User: A histidine, one of an adjacent pair, stands out on the surface of this target, a DUF5753 domain-containing protein from Actinophytocola sp.

The target sequence is: MSVDTQGRLTTLTETAYNEVHPWGSALRRGNNLQESIQDQESTATRIRIFQPSVVPGLLQTAEYARRVIAMFHGQYSDTEPAAEIASRLNRQLALYETDRHFEFLITEAALRWRPGPLRLLLAQLHHIASLSTLDNVRIGLIPLGIEATTLNTHGFALYEGGGQDAWASVETIHAEMKVSAPEHLDVYRSRWSRLCESALVDEPAQEFLSGLVTELRAASAQ

The starting design, a 91-residue minibinder, is: MEIKKLYQEIYREMMKKYKDAFKSAKDFDKEIAEALVRFYYFIQEANAKIMELLDDGDEEEAEEVVEEYKEEAEKFLKKFAKLLKKKKKKK

Co-folded model of the target and the binder:
Amino acid sequence: MSVDTQGRLTTLTETAYNEVHPWGSALRRGNNLQESIQDQESTATRIRIFQPSVVPGLLQTAEYARRVIAMFHGQYSDTEPAAEIASRLNRQLALYETDRHFEFLITEAALRWRPGPLRLLLAQLHHIASLSTLDNVRIGLIPLGIEATTLNTHGFALYEGGGQDAWASVETIHAEMKVSAPEHLDVYRSRWSRLCESALVDEPAQEFLSGLVTELRAASAQ
Amino acid sequence: MEIKKLYQEIYREMMKKYKDAFKSAKDFDKEIAEALVRFYYFIQEANAKIMELLDDGDEEEAEEVVEEYKEEAEKFLKKFAKLLKKKKKKK
């Protein structure tokens, strides 16, 4: 290993390590982490989000988001619920900016998860169906019955374009990890491509959502 | 065109009205935030009700809910505009 290579490895390791941001630490430091993440989000023109166990925040109804926020809030924040919900909804306005393109991959397990009563989940599924009709939004759904093409053990987001270097965000229970090394980004891009092989998009995805709503309604009527 | 797609377009138009209302507020105080959250909840509850009626095949009732929905959205937007004018005067 050359001295230049060793120096670069040390710098990349320090950068990646410095971008692991515990939720408690970020909240105490105020806006620096949140503003940095939102600034990069606001400049990216291609956003790809994979969620294996929960509806992506950008696609959440207000009541779904309120329930999720309440589950998180008991550990990290005393912020007023209305202000936090409004902040979450402000982020969602990006979906209506037609020069930005959003792609979502969501598993059936995530679509079935119930943060509240069934009526809340049904409203959430209808909301996703409505958002899938936006020209700049593509939603792919991964059914349980399809043979797996890759692992779906945790979610991630890829941010690209807008004149900035690409990066990925991985959320864990205690922290967010920001990934910017090109070889690590290629791991996430490859994973995205394999997940797409399992996904229903466009009309098949809309039919899948409609079928899921029908199934859940029928099961509850028994 | 499927009837659900028609009502999905109406929902998108209401979400656009929400977006415009949100952007018209420059400052983000508690009263403005609460009003915007209530409007968002209203839009989403109306959509859920309309889609539930369509799932049940109750197209006539869904149309009635859409008309109520449009009327209440217009009432909200008038009240919200007055709220914004009140806040501008205090600045």
């Amino acid at each position: 290993m050359s001295v230049d290579t060793q120096g670069r490895l040390t710098t990349l390791t320090e950068t990646a390590y410095n971008e692991v941001h515990p939720w408690g630490s970020a909240l105490r430091r105020g806006n620096n982490l949140q503003e940095s993440i939102q600034d990069q989000e606001s400049t990216a023109t291609r956003i790809r989000i994979f969620q294996p166990s929960v509806v992506p925040g950008l696609l959440q109804t207000a009541e779904y988001a309120r329930r999720v926020i309440a589950m998180f809030h008991g550990q990290y924040s005393d912020t007023e619920p209305a202000a936090e919900i409004a902040s979450r909804l402000n982020r969602q306005l990006a979906l209506y900016e037609t020069d930005r393109h959003f792609e979502f991959l969501i598993t059936e397990a995530a679509l079935r998860w119930r943060p509240g009563p069934l009526r809340l989940l049904l409203a959430q599924l209808h909301h996703i169906a409505s958002l899938s009709t936006l020209d700049n939004v593509r939603i792919g759904l991964i059914p349980l019955g399809i043979e797996a093409t890759t692992l779906n053990t945790h979610g991630f987001a890829l941010y690209e374009g807008g004149g900035q270097d690409a990066w990925a965000s991985v959320e864990t229970i205690h922290a967010e990890m920001k990934v910017s090394a090109p070889e690590h980004l290629d791991v996430y891009r490859s994973r995205w491509s394999r997940l797409c092989e399992s996904a229903l998009v466009d009309e098949p995805a809309q039919e899948f959502l409609s079928g899921l709503v029908t199934e859940l309604r029928a099961a509850s009527a028994q | 065109m499927e009837i659900k797609k028609l009502y999905q377009e109406i929902y998108r138009e209401m979400m656009k009205k929400y977006k415009d209302a949100f952007k018209s507020a420059k400052d983000f105080d508690k009263e403005i935030a609460e009003a915007l959250v209530r409007f968002y909840y209203f839009i989403q509850e109306a959509n859920a009700k309309i889609m539930e009626l369509l799932d049940d095949g109750d197209e006539e009732e869904a149309e009635e809910v859409v008309e109520e929905y449009k009327e209440e959205a217009e009432k909200f937007l008038k009240k919200f505009a007055k709220l914004l004018k009140k806040k501008k005067k205090k600045k």

How do the two fit together?

Advisor: The binder's first two helices lie across a mostly helical patch that includes those histidines, His126 and His127. All structures and binding effects here come from computation, not experiment.

User: The first candidate changes the binder's phenylalanine 22 to valine, tyrosine 40 to alanine, tyrosine 41 to glutamate and glutamine 44 to aspartate. What happens?

Advisor: Binder Phe22 starts against target Asn90 and Leu93. The other three all touch target Ala62, with Tyr40 also reaching Leu89 and Gln92, and Gln44 reaching Thr61. The set is predicted to improve binding and becomes the best design so far. Glu41 gains a salt bridge to target Arg66, Asp44 keeps a hydrogen bond to the Ala62 backbone, and Val22 retains its partners, while Ala40 makes little contact. The charge pair may help, but no mutation is tested alone.

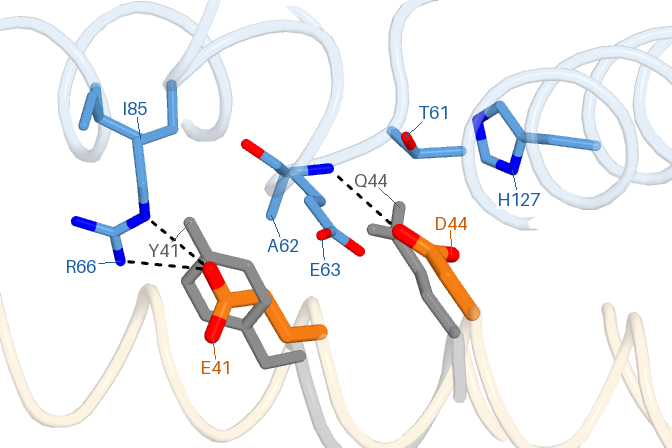
Glutamine 44 to aspartate and tyrosine 41 to glutamate near target Thr61, Ala62 and Arg66, with old side chains gray, new ones orange and target residues blue. These views use one predicted model apiece and draw its polar contacts as dashes; some don't hold up in repeat predictions, and the text doesn't count them.

User: What about tyrosine 18 to phenylalanine, leucine 36 to threonine and glutamate 52 to glutamine?

Advisor: Tyr18 now rests on target Leu89, Leu36 has no lasting contact, and Glu52 lies against target Arg217. Predicted affinity is higher, so all three carry forward. Phe18 meets target Leu93, Thr36 touches Ala86 and Leu89, and Gln52 hydrogen-bonds to His126 and Arg217. An amide can both donate and accept hydrogen bonds, which may suit that pair.

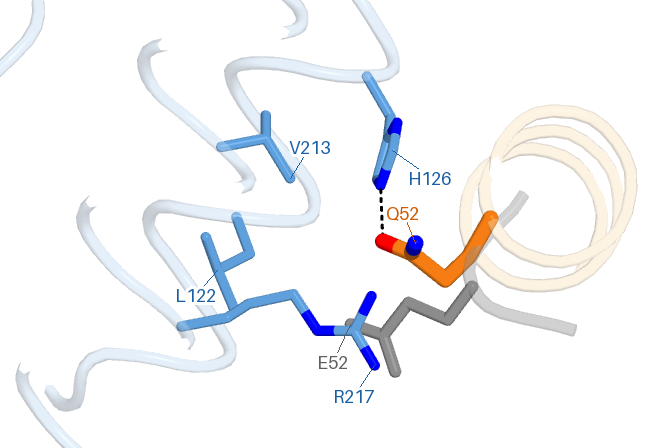
Glutamate 52 to glutamine beside target His126 and Arg217.

User: And glutamine 8 to leucine with valine 37 to isoleucine?

Advisor: Gln8 hydrogen-bonds to target Ser130, and Val37 sits against target Ile85 and Ala86. This pair is predicted to improve binding and is kept. Leu8 lies against Ser130 and Thr133, Ile37 extends to Ala82, and binder Tyr11 gains a hydrogen bond to target Tyr96. Burying more nonpolar surface is a plausible reason.

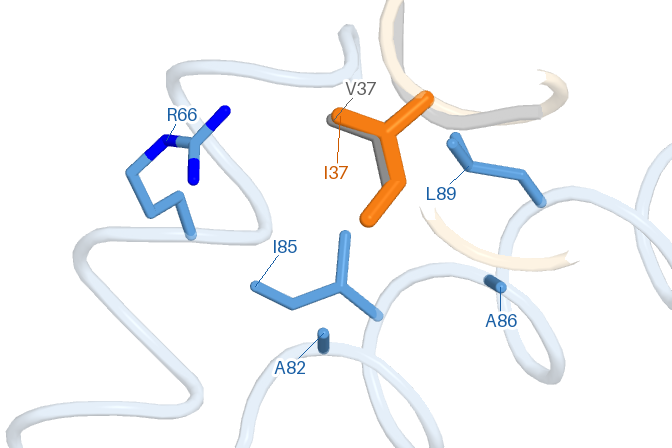
Valine 37 to isoleucine near target Ala82, Ile85 and Ala86.

User: How do phenylalanine 18 to histidine, phenylalanine 28 to tyrosine, glutamate 41 to alanine and alanine 48 to glycine fare?

Advisor: On the target, Phe18 touches Leu93, Phe28 touches Asn90, Glu41 pairs with Arg66 despite the nearby negative Glu63, and Ala48 meets Ala123. Predicted affinity is lower, and the candidate is dropped. Tyr28 adds a hydrogen bond to Asn90, but His18, Ala41 and Gly48 only graze the target. The lost packing and salt bridge probably outweigh that gain.

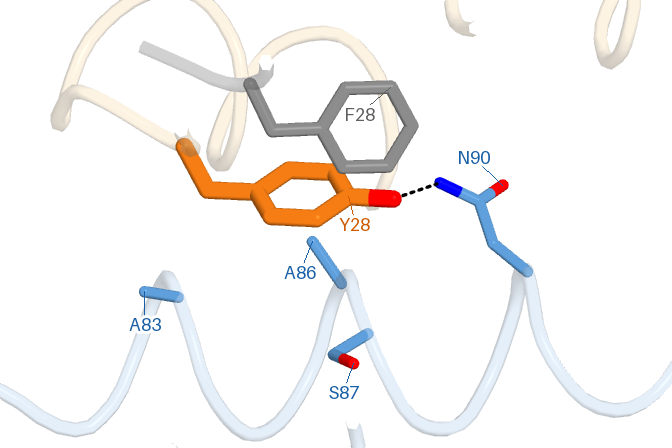
Phenylalanine 28 to tyrosine near target Ala86, Ser87 and Asn90.

User: What comes of isoleucine 37 to glutamate, alanine 40 to isoleucine and aspartate 44 to glutamate?

Advisor: Ile37 covers target Ala82, Ile85 and Ala86, Ala40 touches Leu89, and Asp44 contacts Thr61 and the Ala62 backbone. Together the mutations are predicted to improve binding, giving a new best design so far. Glu37 forms another salt bridge to Arg66, and Ile40 puts a larger side chain against Leu89. Glu44, one carbon longer than aspartate, keeps the backbone hydrogen bond and also reaches target His127. Any of these could contribute.

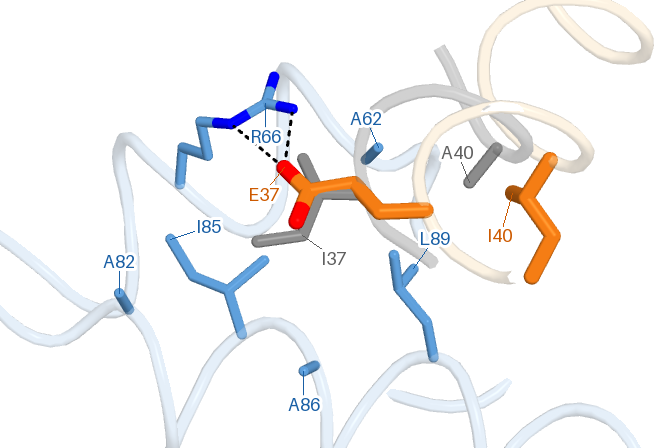
Isoleucine 37 to glutamate and alanine 40 to isoleucine near target Arg66 and Leu89.

User: What about methionine 15 to tyrosine, glutamate 44 to aspartate and glutamate 60 to aspartate?

Advisor: Met15 leans on target Tyr96, Glu44 spans Thr61, Ala62 and His127, and binder Glu60 has no stable partner on the target. Predicted affinity is far lower, so the mutations are discarded. No reliable bound arrangement emerges, leaving no new contacts to read. The two interface positions are the natural suspects.

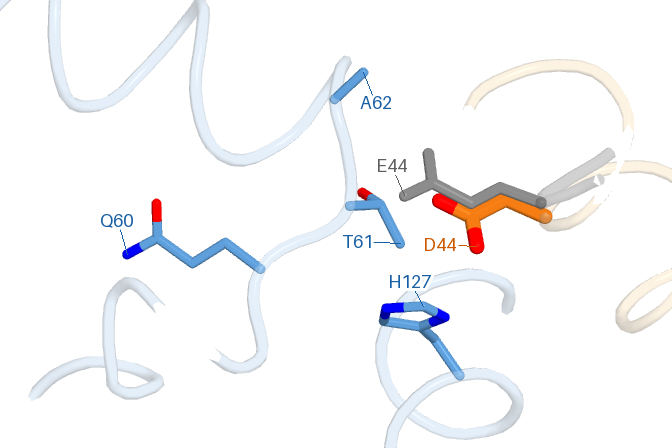
Glutamate 44 to aspartate, overlaid on the earlier pose near target Thr61, Ala62 and His127.

User: Suppose methionine 15 to tyrosine and glutamate 44 to aspartate come with aspartate 29 to glutamine instead?

Advisor: Met15 and Glu44 start with those same contacts, while Asp29, in a binder loop, makes no steady contact. This combination is predicted to impair binding severely and is not kept. Its placement is again uncertain, which points toward the shared mutations.

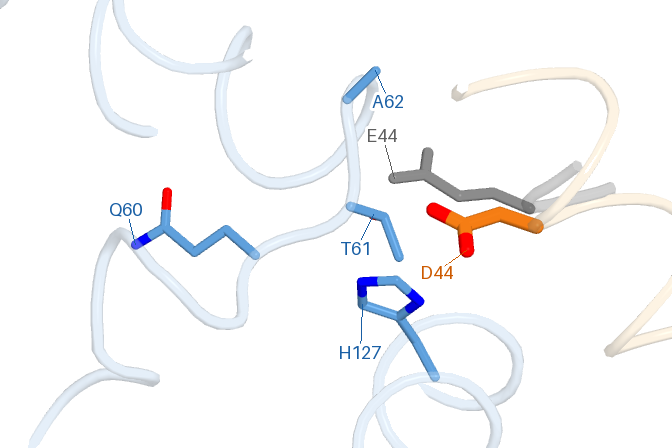
Glutamate 44 to aspartate, superimposed on the earlier pose beside target Gln60, Thr61 and His127.

User: What do leucine 8 to tryptophan, phenylalanine 18 to isoleucine and alanine 33 to arginine do?

Advisor: Leu8 touches target Ser130, Phe18 touches Leu93, and Ala33 just brushes Ala86. Predicted affinity falls sharply, and the best design so far stands. With no dependable model of the complex, I can only suggest that tryptophan or arginine crowds the interface, or that isoleucine replaces the ring poorly.

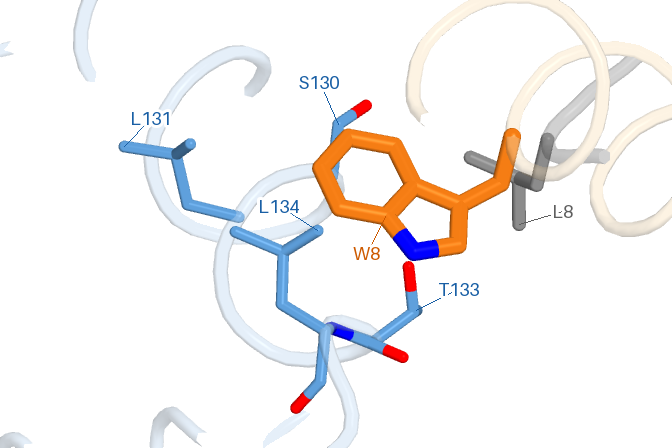
Leucine 8 to tryptophan, overlaid on the earlier pose near target Ser130, Thr133 and Leu134.

User: And just methionine 15 to tyrosine with glutamate 44 to aspartate?

Advisor: These again alter the contacts with target Tyr96 and with Thr61, Ala62 and His127. Predicted affinity is much lower, with no convincing pose, so the pair is rejected. These two suffice for the loss without changes at binder positions 29 or 60, though their separate effects are unresolved.

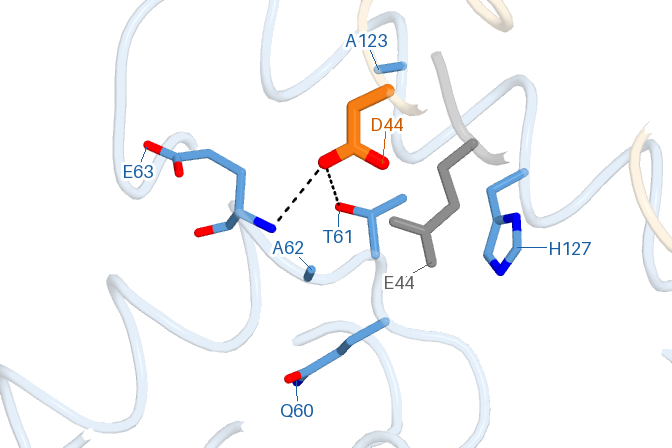
Glutamate 44 to aspartate near target Thr61, Ala62, Glu63 and His127.

User: How about isoleucine 3 to leucine, glutamate 44 to aspartate and valine 66 to isoleucine?

Advisor: Of these binder residues, only Glu44 steadily touches the target, at Thr61, Ala62 and His127. The candidate is predicted to impair binding greatly and is set aside. The binder shifts: Asp44 still bonds to the Ala62 backbone but loses His127 and sits near target Glu63, a like charge. Binder Tyr11, Phe28 and Glu37 also lose contacts. Aspartate served in earlier designs, so its shorter reach may be a problem specifically with the present neighbors, such as Ile40. The other two mutations could also matter.

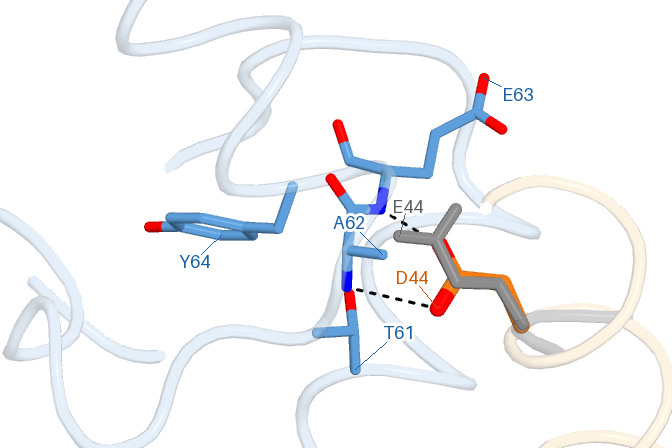
Glutamate 44 to aspartate, with the old binder laid onto the new pose near target Ala62 and Glu63.

User: What happens with aspartate 29 to glutamine and glutamate 59 to tyrosine?

Advisor: Neither binder residue has a lasting target contact. Predicted affinity is far lower, and neither mutation is retained. The binder has no trustworthy placement, and the contacts do not explain why.

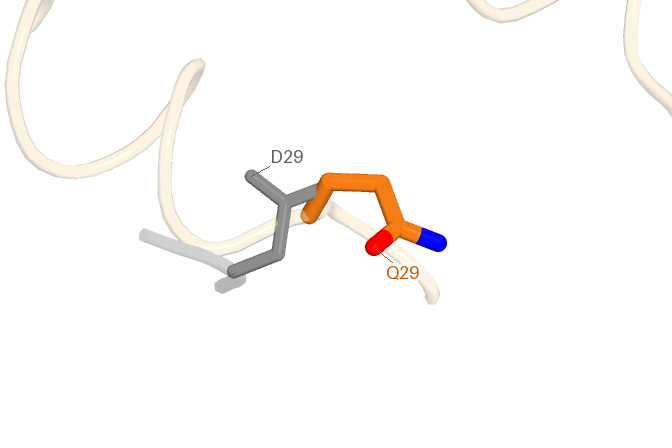
Aspartate 29 to glutamine, overlaid on the earlier pose, with no target residue close enough to draw.

User: What about phenylalanine 28 to valine, glutamate 37 to lysine, glutamate 41 to alanine and glutamate 44 to isoleucine?

Advisor: Phe28 lies on target Ala86 and Asn90, Glu37 and Glu41 pair with Arg66, and Glu44 bonds to the Ala62 backbone. The set is predicted to impair binding heavily and goes no further. No clear pose results. Likely costs include removing both acids from Arg66, placing a positive lysine nearby, and losing the hydrogen bond from position 44.

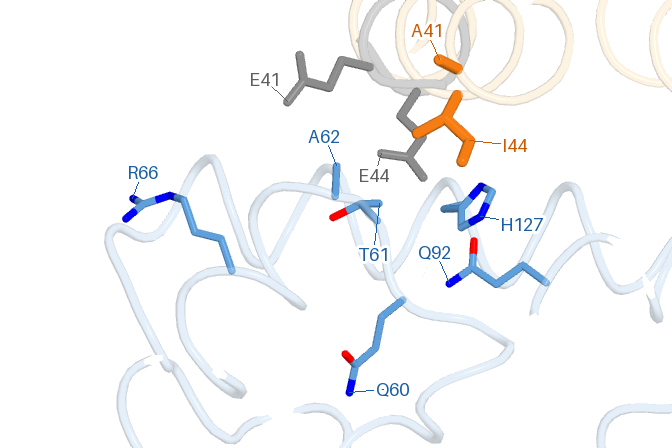
Glutamate 44 to isoleucine and glutamate 41 to alanine near target Ala62, Arg66 and His127.

User: And glutamate 31 to alanine with glutamate 37 to isoleucine?

Advisor: Glu31 has no regular target contact, while Glu37 pairs with target Arg66 and touches Leu89. Predicted affinity is essentially unchanged, so the best design so far stays. Ile37 settles against target Ala86. Packing may offset the lost salt bridge, which seems dispensable while binder Glu41 remains.

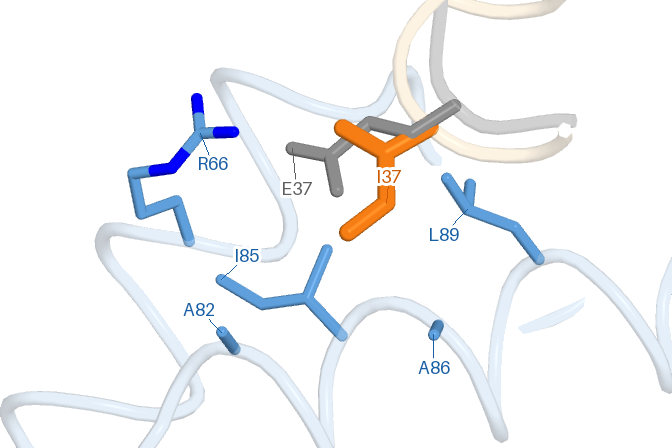
Glutamate 37 to isoleucine near target Arg66, Ala86 and Leu89.

User: How do methionine 15 to leucine, valine 22 to leucine and aspartate 55 to glutamate turn out?

Advisor: Met15 contacts target Tyr96, Val22 contacts Leu93, and Asp55 only skims His126 and Ser210. Conservative as they look, the mutations are predicted to impair binding badly and are left behind. The bound arrangement is uncertain. Side-chain shape may matter along the first helix, but the cause is not isolated.

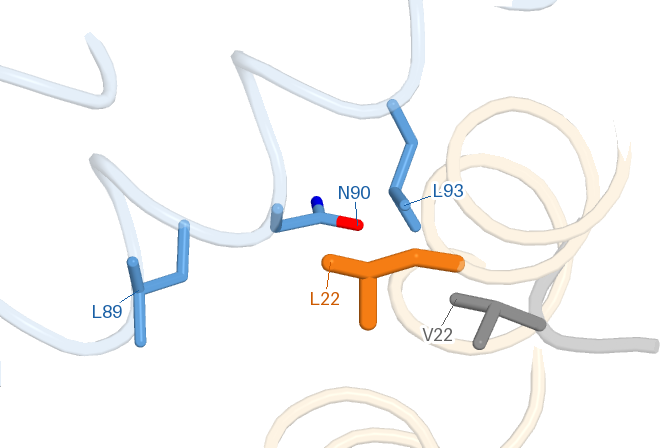
Valine 22 to leucine, overlaid on the earlier pose near target Leu89, Asn90 and Leu93.

User: What about valine 22 to serine with glutamate 44 to leucine?

Advisor: Val22 rests on target Leu93, and Glu44 meets Thr61, Ala62 and His127. Predicted affinity drops steeply, so this pair is also discarded. No credible pose emerges. Serine offers little nonpolar surface and leucine's side chain cannot hydrogen-bond, so either could be responsible.

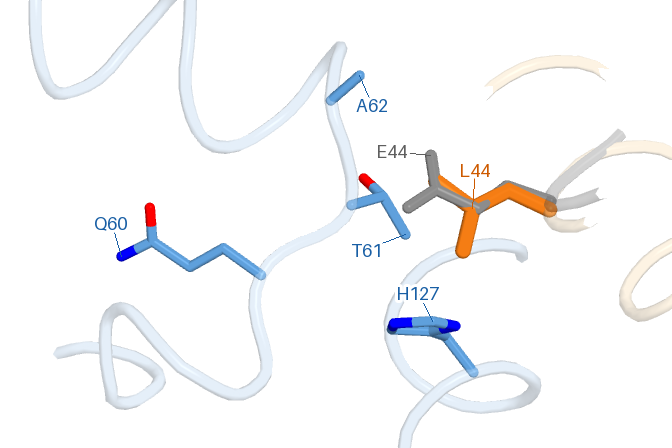
Glutamate 44 to leucine, overlaid on the earlier pose near target Thr61, Ala62 and His127.

User: Which design is best overall?

Advisor: The fifth candidate, which also inherits from the first three. Its predicted affinity is far higher than the starting design's, and its interface is modelled with confidence.

Its sequence is: MEIKKLYLEIYREMMKKFKDAVKSAKDFDKEIAEATERFIEFIEEANAKIMQLLDDGDEEEAEEVVEEYKEEAEKFLKKFAKLLKKKKKKK

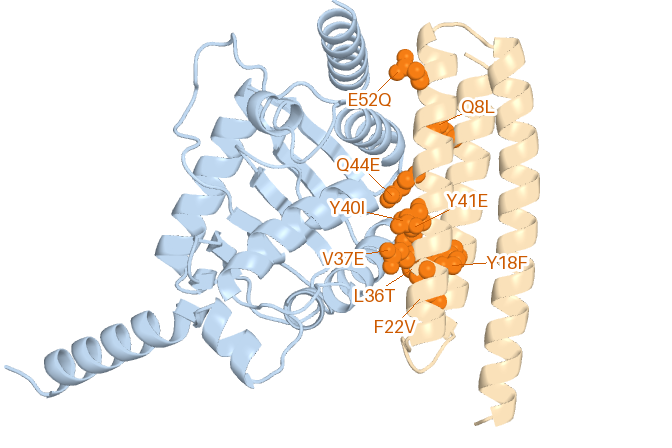
The whole final complex, with the target pale blue, the binder pale orange and side chains that differ from the start as orange spheres.

User: What does this target want from a binder?

Advisor: The predictions favor nonpolar packing alongside well-placed polar groups, though the evidence comes from combined mutations. For packing, they favor binder Phe18 and Val22 on target Leu93, Met15 on Tyr96, Ile40 on Leu89, Phe28 by Ala86 and Asn90, Leu8 on Ser130, and Ala48 on Ala123.

For polar contacts, they favor binder Glu44 reaching the target's Ala62 backbone and His127, Glu41 facing Arg66, and Gln52 by His126 and Arg217. Position 37 accepts glutamate or isoleucine. Binder Lys23 and Asp56 add salt bridges to target Glu97 and Arg217, though neither is varied.

The predictions argue against shortening Glu44 in this setting or making it nonpolar, stripping the acids from around Arg66, and reshaping the side chains that meet Leu93 and Tyr96. Even positions away from the target cannot be assumed free to change.